# Mutations at the interface of a minibinder and a DinB-like protein

The site on this DinB-like domain-containing protein from Sphingobacteriaceae posed a problem of mixed chemistry. Its largely helical surface placed tyrosines, an alanine and a histidine among charged side chains of both signs, so a binder had to cover rings and nonpolar atoms while accommodating groups that prefer water. A 94-residue minibinder was varied against this site, with mutations chosen by a script. All structures were predicted, and every binding outcome was inferred from them without measurement.

Target sequence: MSNLLIQNLVKQLQDVQDGDLWLDENFIKKIDTLTPEQALTRPIPDIHSVAEIVSHLLEWRRDCIRKLQGQKSTLTIESNENWRSNNELKQIGWKKLKDDFYASQYHLIRLIEIRDDAFLAQECGTYTFQALLEGMIHHDLYHLGQIGISIKLLKVHGLLK

Starting binder sequence: SMEDLNEEEFYEYAWLIAYKLNRKYQDKIDEIIEKIKEIKENDNDEEKIKELKEEKEKLIKEMKKYQKKFEKLFLSGDKDKLKKYVKKIKKLIQ

The predicted pose of the binder on its target:
Amino acid sequence: MSNLLIQNLVKQLQDVQDGDLWLDENFIKKIDTLTPEQALTRPIPDIHSVAEIVSHLLEWRRDCIRKLQGQKSTLTIESNENWRSNNELKQIGWKKLKDDFYASQYHLIRLIEIRDDAFLAQECGTYTFQALLEGMIHHDLYHLGQIGISIKLLKVHGLLK
Amino acid sequence: SMEDLNEEEFYEYAWLIAYKLNRKYQDKIDEIIEKIKEIKENDNDEEKIKELKEEKEKLIKEMKKYQKKFEKLFLSGDKDKLKKYVKKIKKLIQ
């Protein structure tokens, strides 16, 4: 059974998280050394903090993982978990949030790495698992850019060297 | 503590522990890869490189063994066996 498409998706998911990403630094390189204060501070009042963005990414990965396991997903754009507040994230703690975020990609990759390409053609609601996983890669890259901008704004404001 | 976690929280914790163990092995493997690179750039001691490659392969085998057992227990649905195994591998991280 062919798994070349699976291997390609795994490589892309790995690269954005902690691998050799062509276009920018990966997630771990950007966020691992941030202090709780840096991660939980909105660089501008109307712009999400790094912690808020990481929590958003984590929850949609958890939703993807639930779908891959055949579980019902209830996450919507109106869910509190879609965008947890900074106050809630301060209670959870940056270290815990960061660790969960790292582990979520490991978990996701382990679930799909054992599949063959035929799995990707199966339907997940109104789209295929291939479309879902491609969407997860696009979602990662979109927010990686936002995290990059947020970090530059923290530097401009003197909260990061 | 695992005892206070609901089902979803327990599985998230279990995967965190599995990730941390895998990360610990991968860090050791990365250190060996860097050491081999340094030796090749200086004296190219072939016997030392062979010893390091054997150590690397041993670590890779151990890492994969732990991964496979974790995933087997996860897929089995036997939460009690998975809880016991998570406690065991957590000690390996410490």
């Amino acid at each position: 059974m062919s798994n070349l498409l699976i291997q390609n998706l795994v490589k892309q998911l790995q690269d954005v998280q902690d691998g050799d990403l062509w276009l920018d630094e990966n997630f771990i390189k950007k966020i691992d050394t941030l202090t709780p204060e840096q991660a939980l501070t909105r660089p501008i009042p109307d712009i999400h903090s790094v912690a808020e963005i990481v929590s958003h990414l984590l929850e949609w990965r958890r939703d993807c993982i639930r779908k891959l396991q055949g579980q019902k997903s209830t996450l919507t754009i109106e869910s509190n978990e879609n965008w947890r507040s900074n106050n809630e994230l301060k209670q959870i703690g940056w270290k815990k949030l960061k660790d969960d975020f790292y582990a979520s990609q490991y978990h996701l990759i382990r679930l799909i790495e054992i599949r063959d390409d035929a799995f990707l053609a199966q339907e997940c609601g109104t789209y295929t698992f291939q479309a879902l996983l491609e969407g997860m890669i696009h979602h990662d890259l979109y927010h990686l850019g936002q995290i990059g901008i947020s970090i530059k704004l923290l530097k401009v404001h003197g909260l990061l060297k | 503590s695992m005892e206070d976690l609901n089902e979803e929280e327990f599985y998230e914790y279990a995967w965190l522990i599995a990730y941390k163990l895998n990360r610990k092995y991968q860090d050791k493997i990365d250190e060996i890869i860097e050491k081999i690179k340094e030796i090749k750039e200086n004296d190219n001691d072939e016997e030392k490189i062979k010893e390091l490659k054997e150590e690397k392969e041993k670590l890779i085998k151990e890492m994969k063994k732990y991964q496979k057992k974790f995933e087997k227990l996860f897929l089995s649905g036997d939460k009690d066996k998975l809880k016991k195994y998570v406690k065991k591998i957590k000690k390996l991280i410490q």

In the starting model, the binder's first helix laid Trp15, Leu16, Tyr19 and Asn22 along the target stretch from Asp99 to Arg110. Binder Glu8, Glu12 and Lys20 formed salt bridges with target Arg66, Arg62 and Asp99, respectively, while Gln67 and Glu71 on the binder's second helix reached target Arg110.

Each mutant was built from, and compared with, the best design at that point, termed the reference. The starting binder was the first reference. Residues below belong to the binder unless assigned to the target.

## The first helix and its flanking contacts

Introduced into the binder, p.Ala18Val and p.Phe74Arg gave a predicted affinity that was severely compromised. On the first helix, Val18 packed against target Tyr106, which alanine had only grazed. On the second, Phe74 had brushed target Gln69 and His107, and arginine made similarly faint contact with target Gln69 and Leu111. A charge without a partner may have been costly, but the contacts did not explain so large a loss.

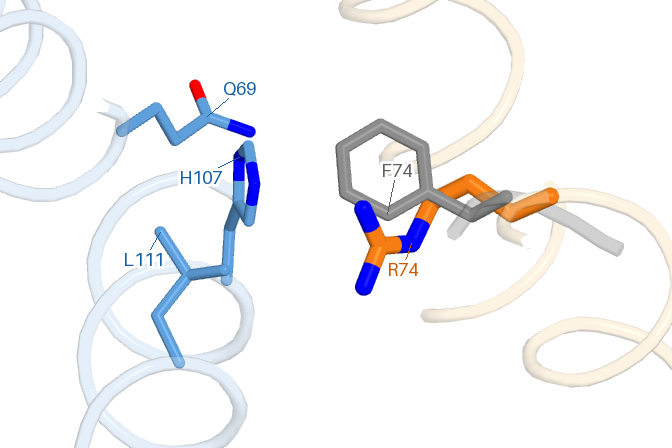
Close-up of p.Phe74Arg, with the old side chain in gray, the new one in orange, and target Gln69, His107 and Leu111 in blue. In every panel, a dashed line is a polar contact in that particular model; a bond that most other predictions lack is treated as absent in the text.

If p.Tyr19Val and p.Glu71Leu were made, the prediction indicated, binding would be greatly impaired. Tyr19 had rested against target Tyr102, Ala103 and Tyr106, and Glu71 had paired with target Arg110. The mutant could not be placed reliably on the target. Valine was probably too short to replace the ring, although the two mutations were not separated.

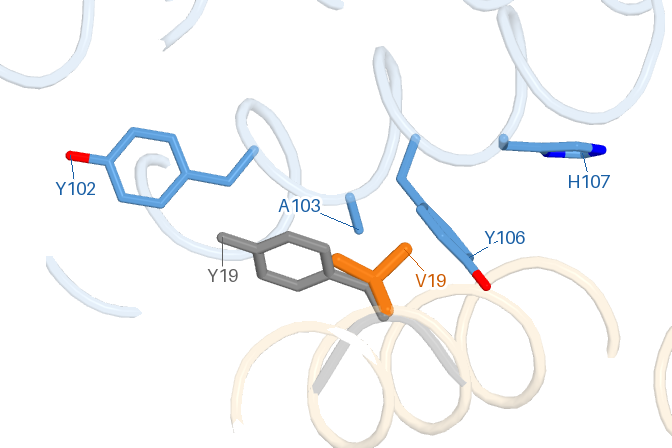
The p.Tyr19Val mutation, overlaid on the reference pose, with target Tyr102, Ala103, Tyr106 and His107.

Relative to the reference, p.Leu16Phe with p.Glu71Ala made the modelled interaction far weaker. Leu16 had lain against target Asp99 and Ala103, where a rigid, larger ring may have been hard to accommodate. Alanine also lacked the charge that had tied position 71 to target Arg110. No dependable arrangement of the complex emerged to test either explanation.

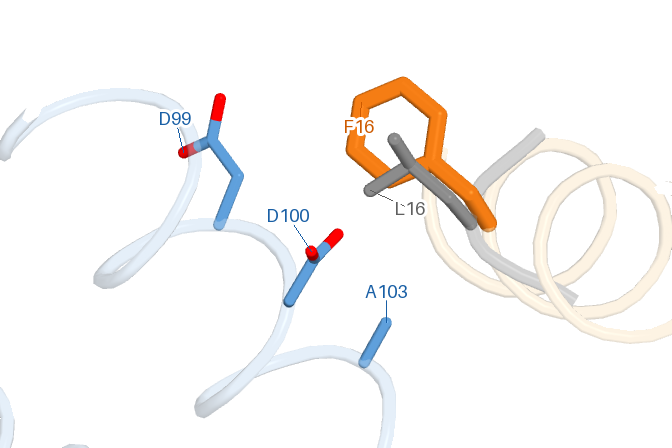
The p.Leu16Phe mutation beside target Asp99, Asp100 and Ala103.

By the model's reckoning, the mutant carrying p.Lys20Gly and p.Glu71Asp was a weaker binder than the reference. Lys20 had bridged to target Asp99, despite lying near the like charge of target Lys95, whereas glycine made no persistent contact. Asp71 kept the salt bridge to target Arg110. The lost ion pair and glycine's low helix propensity were plausible causes, though the shorter acid may have contributed.

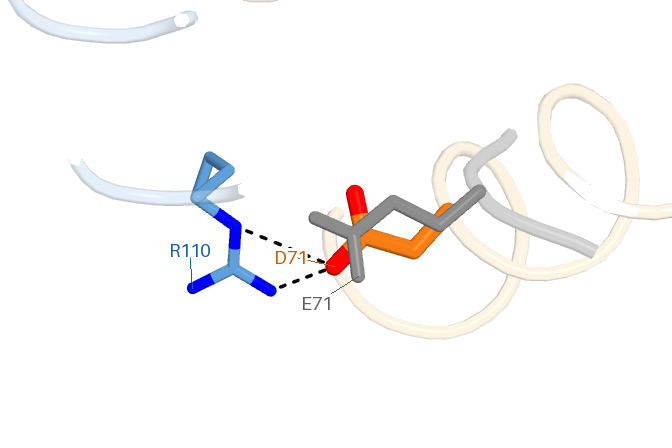
The p.Glu71Asp mutation beside target Arg110.

Next to the reference, the p.Leu16Phe and p.Lys20Val mutant was predicted to bind far worse. Both original side chains had met target Asp99, one by packing and the other by charge, and the mutant's position on the target was uncertain. Phe16 had now appeared in two large losses, consistent with crowding near target Ala103, but each time alongside the removal of a salt bridge.

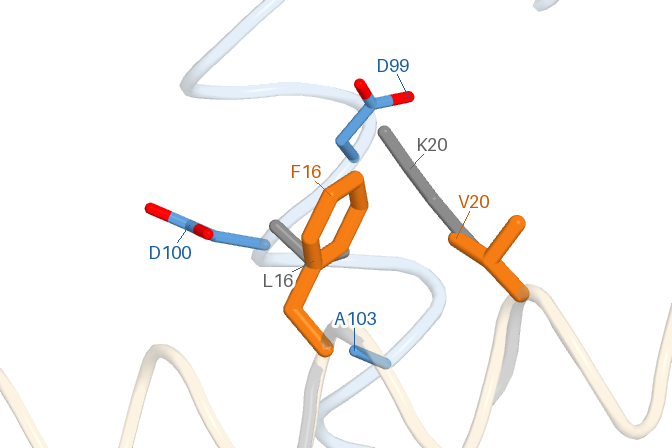
The p.Leu16Phe and p.Lys20Val mutations, overlaid on the reference pose, with target Asp99, Asp100 and Ala103.

## The polar edges and the central patch

When binding was computed for p.Glu12Met with p.Asn22Asp, the mutant bound much less strongly than the reference. Glu12 had both packed against target Arg62 and paired with its charge, while Asn22 had leaned on target Tyr106. The model settled on no trustworthy pose. Methionine could not supply the ion pair, and aspartate may have been costly to desolvate beside an aromatic ring.

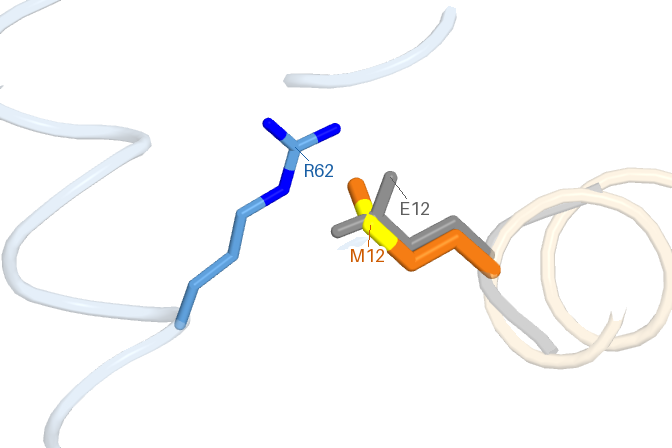
The p.Glu12Met mutation, overlaid on the reference pose, with target Arg62.

Introducing p.Glu12Asp and p.Arg23Tyr sharply reduced the predicted affinity. Aspartate kept the charge that had engaged target Arg62 but shortened its reach by one methylene group. Tyrosine removed a positive charge that had lightly touched Asp18 in a target loop. Either change could have mattered, and the complex was too uncertain for new contacts to be assigned.

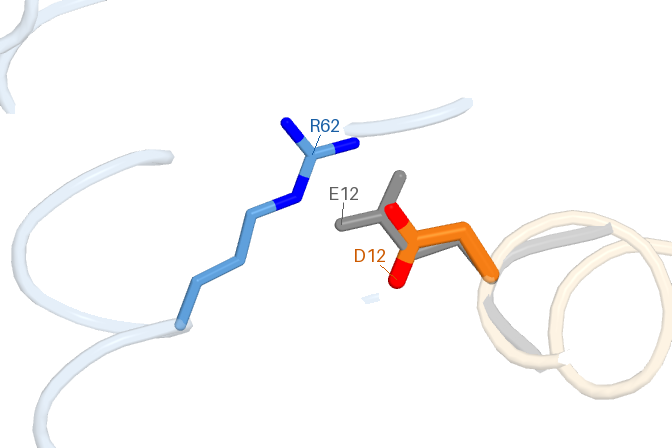
The p.Glu12Asp mutation, overlaid on the reference pose, with target Arg62.

Were p.Leu16Gln and p.Tyr19Asp made, binding would be expected to suffer greatly. Leucine and tyrosine had together covered target Ala103 and its neighbours on the helix, and their replacements yielded no reliable binding mode. Polar groups pay a penalty for leaving water unless they find new partners, so an amide and a carboxylate probably suited this patch poorly.

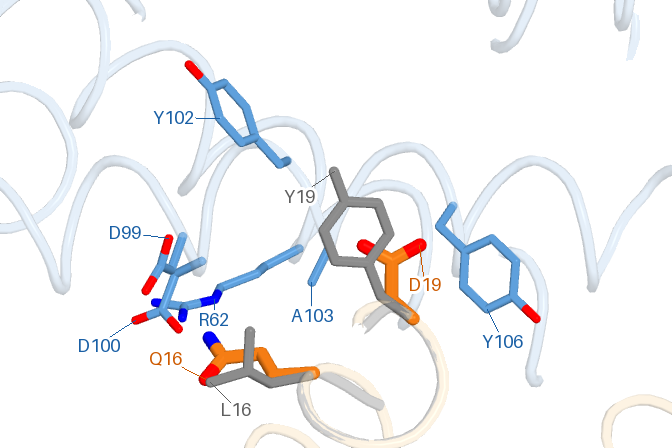
The p.Tyr19Asp and p.Leu16Gln mutations, overlaid on the reference pose, with target residues including Asp99, Tyr102, Ala103 and Tyr106.

Compared with the reference, p.Ala18Met and p.Lys20Gln weakened the computed interaction. Methionine, despite its length, only skimmed target Tyr106, as alanine had. Gln20 lost the salt bridge to target Asp99 and found no lasting substitute, while Gln67 gained packing against target Tyr106. As with glycine and valine, a neutral residue at position 20 accompanied a loss, suggesting that the lysine's charge was useful.

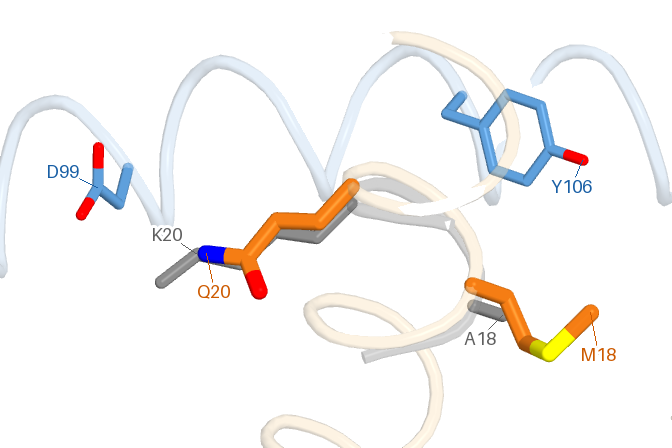
The p.Lys20Gln and p.Ala18Met mutations with target Asp99 and Tyr106.

## The surface around target Arg110 and Gln69

The model judged the mutant with p.Trp15Arg and p.Glu71Trp a far weaker binder than the reference. Trp15 had spanned target Tyr106, His107 and Arg110 and hydrogen-bonded to the histidine. The mutant could not be positioned with confidence. It removed that indole, added a positive charge near target Arg110 and replaced the arginine's acidic partner with a bulky ring, all plausible liabilities.

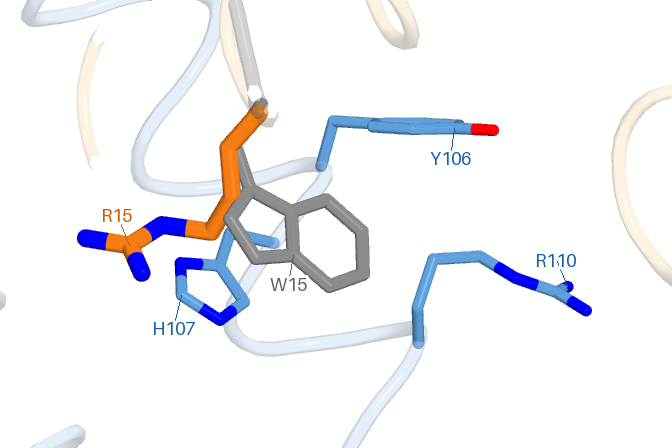
The p.Trp15Arg mutation, overlaid on the reference pose, with target Tyr106, His107 and Arg110.

Set beside the reference, the p.Glu71Ile and p.Phe74Tyr mutant was predicted to bind better. Tyr74 packed against target Gln69 and hydrogen-bonded to it, where phenylalanine had made only glancing contact. Ile71 gave up the salt bridge and merely brushed target Arg110 and Leu111, and Gln67 lost its hydrogen bond to target Tyr106. The added hydroxyl may have outweighed these losses, although neither mutation was tested alone. Both were carried forward in the new reference.

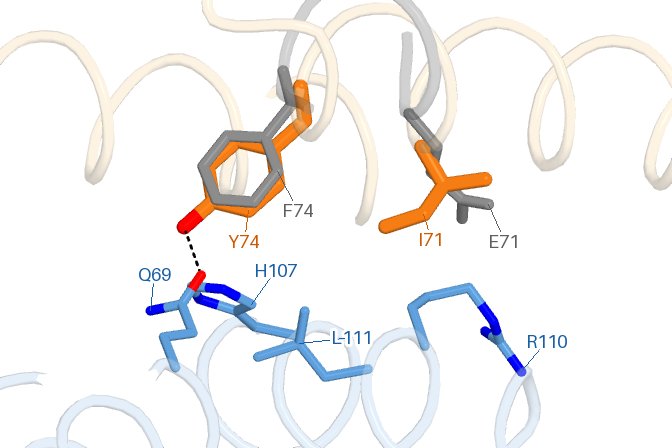
The p.Phe74Tyr and p.Glu71Ile mutations with target Gln69, His107, Arg110 and Leu111.

Assessed for binding in the model, the mutant with p.Gln67Asn and p.Ile71Glu held the target less strongly than the new reference. Asn67 hydrogen-bonded to target Tyr106 and packed against target Arg110, both of which Gln67 had scarcely reached in this reference. Glu71 restored its salt bridge to that arginine, Glu8 paired with target Arg66, and Glu12 gained packing on target Arg62. These added contacts did not account for the decline.

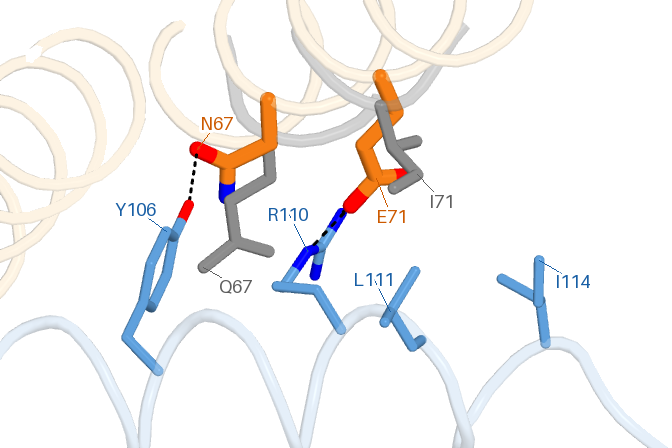
The p.Gln67Asn and p.Ile71Glu mutations with target Tyr106, Arg110, Leu111 and Ile114.

Placed in the binder, p.Asn22Gln and p.Tyr74Trp gave a much lower predicted affinity. Gln22 preserved the packing against target Tyr106. Trp74, however, lay against target Leu111 and lost both of the tyrosine's interactions with target Gln69. Elsewhere, Gln67 regained its hydrogen bond to target Tyr106, and Ile71 packed against target Arg110. The result was consistent with a specific role for the phenol at position 74, without excluding a cost at position 22.

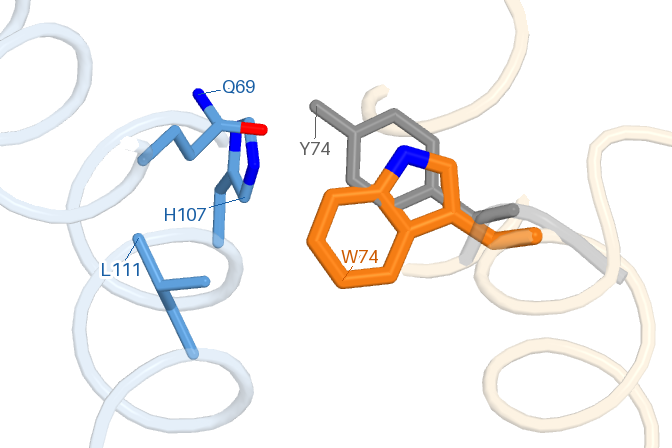
The p.Tyr74Trp mutation with target Gln69, His107 and Leu111.

## The target's helical face and its periphery

If p.Leu16Pro and p.Ile71Ala were made, binding would be expected to weaken. Pro16 retained the leucine's contact with target Ala103 but not with target Asp99, and Ala71 lost even the light contacts of isoleucine. Reduced coverage may have been responsible, as may the strain of proline, which cannot donate a backbone hydrogen bond within a helix.

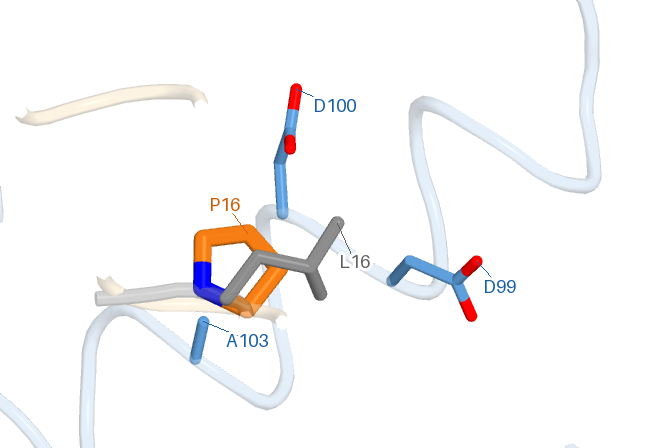
The p.Leu16Pro mutation with target Asp99, Asp100 and Ala103.

Relative to the reference, p.Glu12Asp with p.Trp15Phe made the predicted interaction weaker. Asp12 maintained the salt bridge to target Arg62. Phe15 still lay against target Tyr106 and His107, but lost the hydrogen bond to the histidine and the packing against target Arg110. Ala18 and Ile71 gained packing on target Tyr106 and Arg110, respectively. The smaller ring, lacking the indole NH, appeared to be only a partial substitute, although the shortened acid could also have played a part.

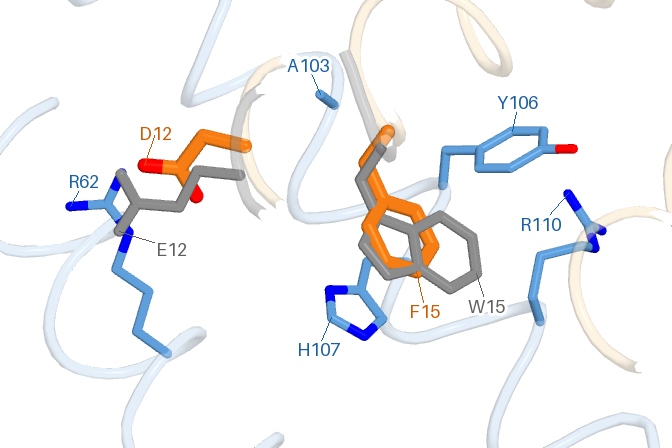
The p.Trp15Phe and p.Glu12Asp mutations with target Arg62, Ala103, Tyr106, His107 and Arg110.

By the model's estimate, the p.Arg23Phe and p.Tyr74Arg mutant was a much poorer binder than the reference. In this reference, Arg23 formed a salt bridge with target Asp18, while Tyr74 engaged target Gln69. Replacing both left no credible pose, perhaps because two separate polar anchors had been disturbed at once.

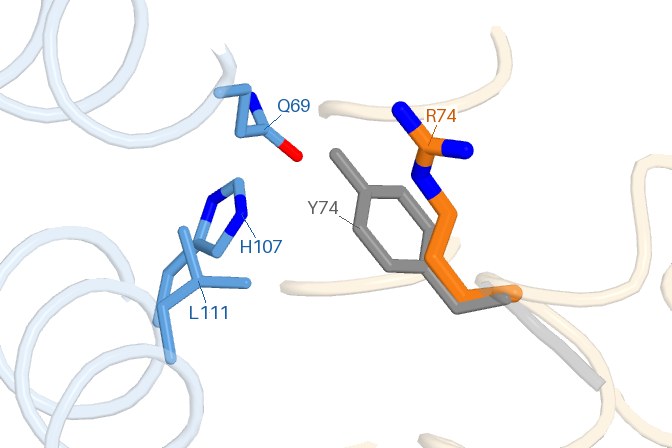
The p.Tyr74Arg mutation, overlaid on the reference pose, with target Gln69, His107 and Leu111.

Against the reference, the mutant bearing p.Tyr19Val and p.Tyr74Asn was computed to bind far worse. One tyrosine had covered target Tyr102, Ala103 and Tyr106, and the other had bonded to target Gln69. The mutant's contacts could not be established. Asparagine can form hydrogen bonds but probably lacked the necessary reach, and valine at position 19 again accompanied a large loss.

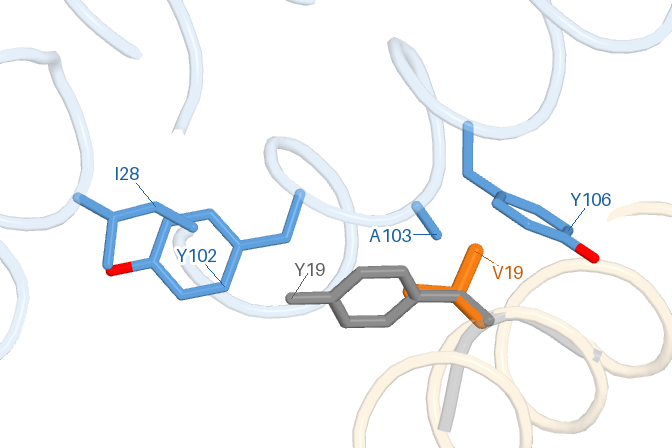
The p.Tyr19Val mutation, overlaid on the reference pose, with target Ile28, Tyr102, Ala103 and Tyr106.

When binding was modelled for p.Leu16Val with p.Gln26Arg, the mutant bound more strongly than the reference. Val16 preserved the packing against target Asp99 and Ala103 with a smaller side chain. Farther along the first helix, Gln26 had made no stable contact, whereas Arg26 formed a salt bridge with target Asp18. That ion pair offered the simplest explanation, but a better fit of valine could not be excluded. Both mutations were retained.

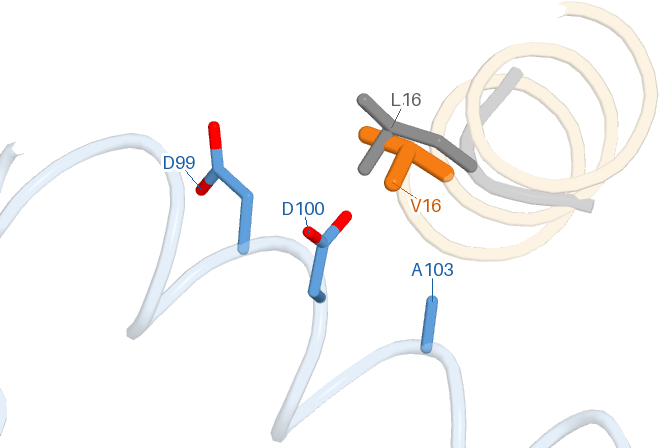
The p.Leu16Val mutation with target Asp99, Asp100 and Ala103.

## The interface as a whole

The best design combined p.Leu16Val, p.Gln26Arg, p.Glu71Ile and p.Phe74Tyr. It was predicted to bind far better than the starting binder, and its interface was modelled with confidence.

Final binder sequence: SMEDLNEEEFYEYAWVIAYKLNRKYRDKIDEIIEKIKEIKENDNDEEKIKELKEEKEKLIKEMKKYQKKFIKLYLSGDKDKLKKYVKKIKKLIQ

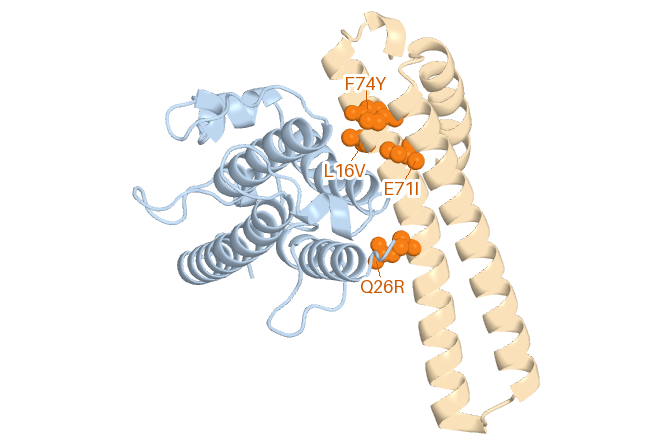
The whole final complex, with the target in pale blue, the binder in pale orange, and side chains that differ from the start as orange spheres.

The predictions favored an aromatic centre on the first helix, with Trp15 against target Tyr106, His107 and Arg110, and Tyr19 against target Tyr102, Ala103 and Tyr106. Beside them, position 16 suited an aliphatic residue, valine or leucine, over target Asp99 and Ala103. Asn22 and Gln67 added packing against target Tyr106 and Arg110, respectively.

Around this centre, the predictions favored complementary polar groups: Glu12 for target Arg62, Lys20 for target Asp99, Arg23 and Arg26 for target Asp18, and Tyr74 for target Gln69. Nearby like charges, target Asp100 for Glu12 and target Lys95 for Lys20, were tolerated. Position 71 did not need a salt bridge, as isoleucine served there alongside Tyr74.

The changes to avoid, by the same predictions, were replacing the rings at positions 15 and 19, placing phenylalanine, glutamine or proline at 16, neutralizing 12, 20 or 23, and placing arginine, tryptophan or asparagine at 74. Because every mutant carried two mutations, each of these preferences remained an inference from paired changes.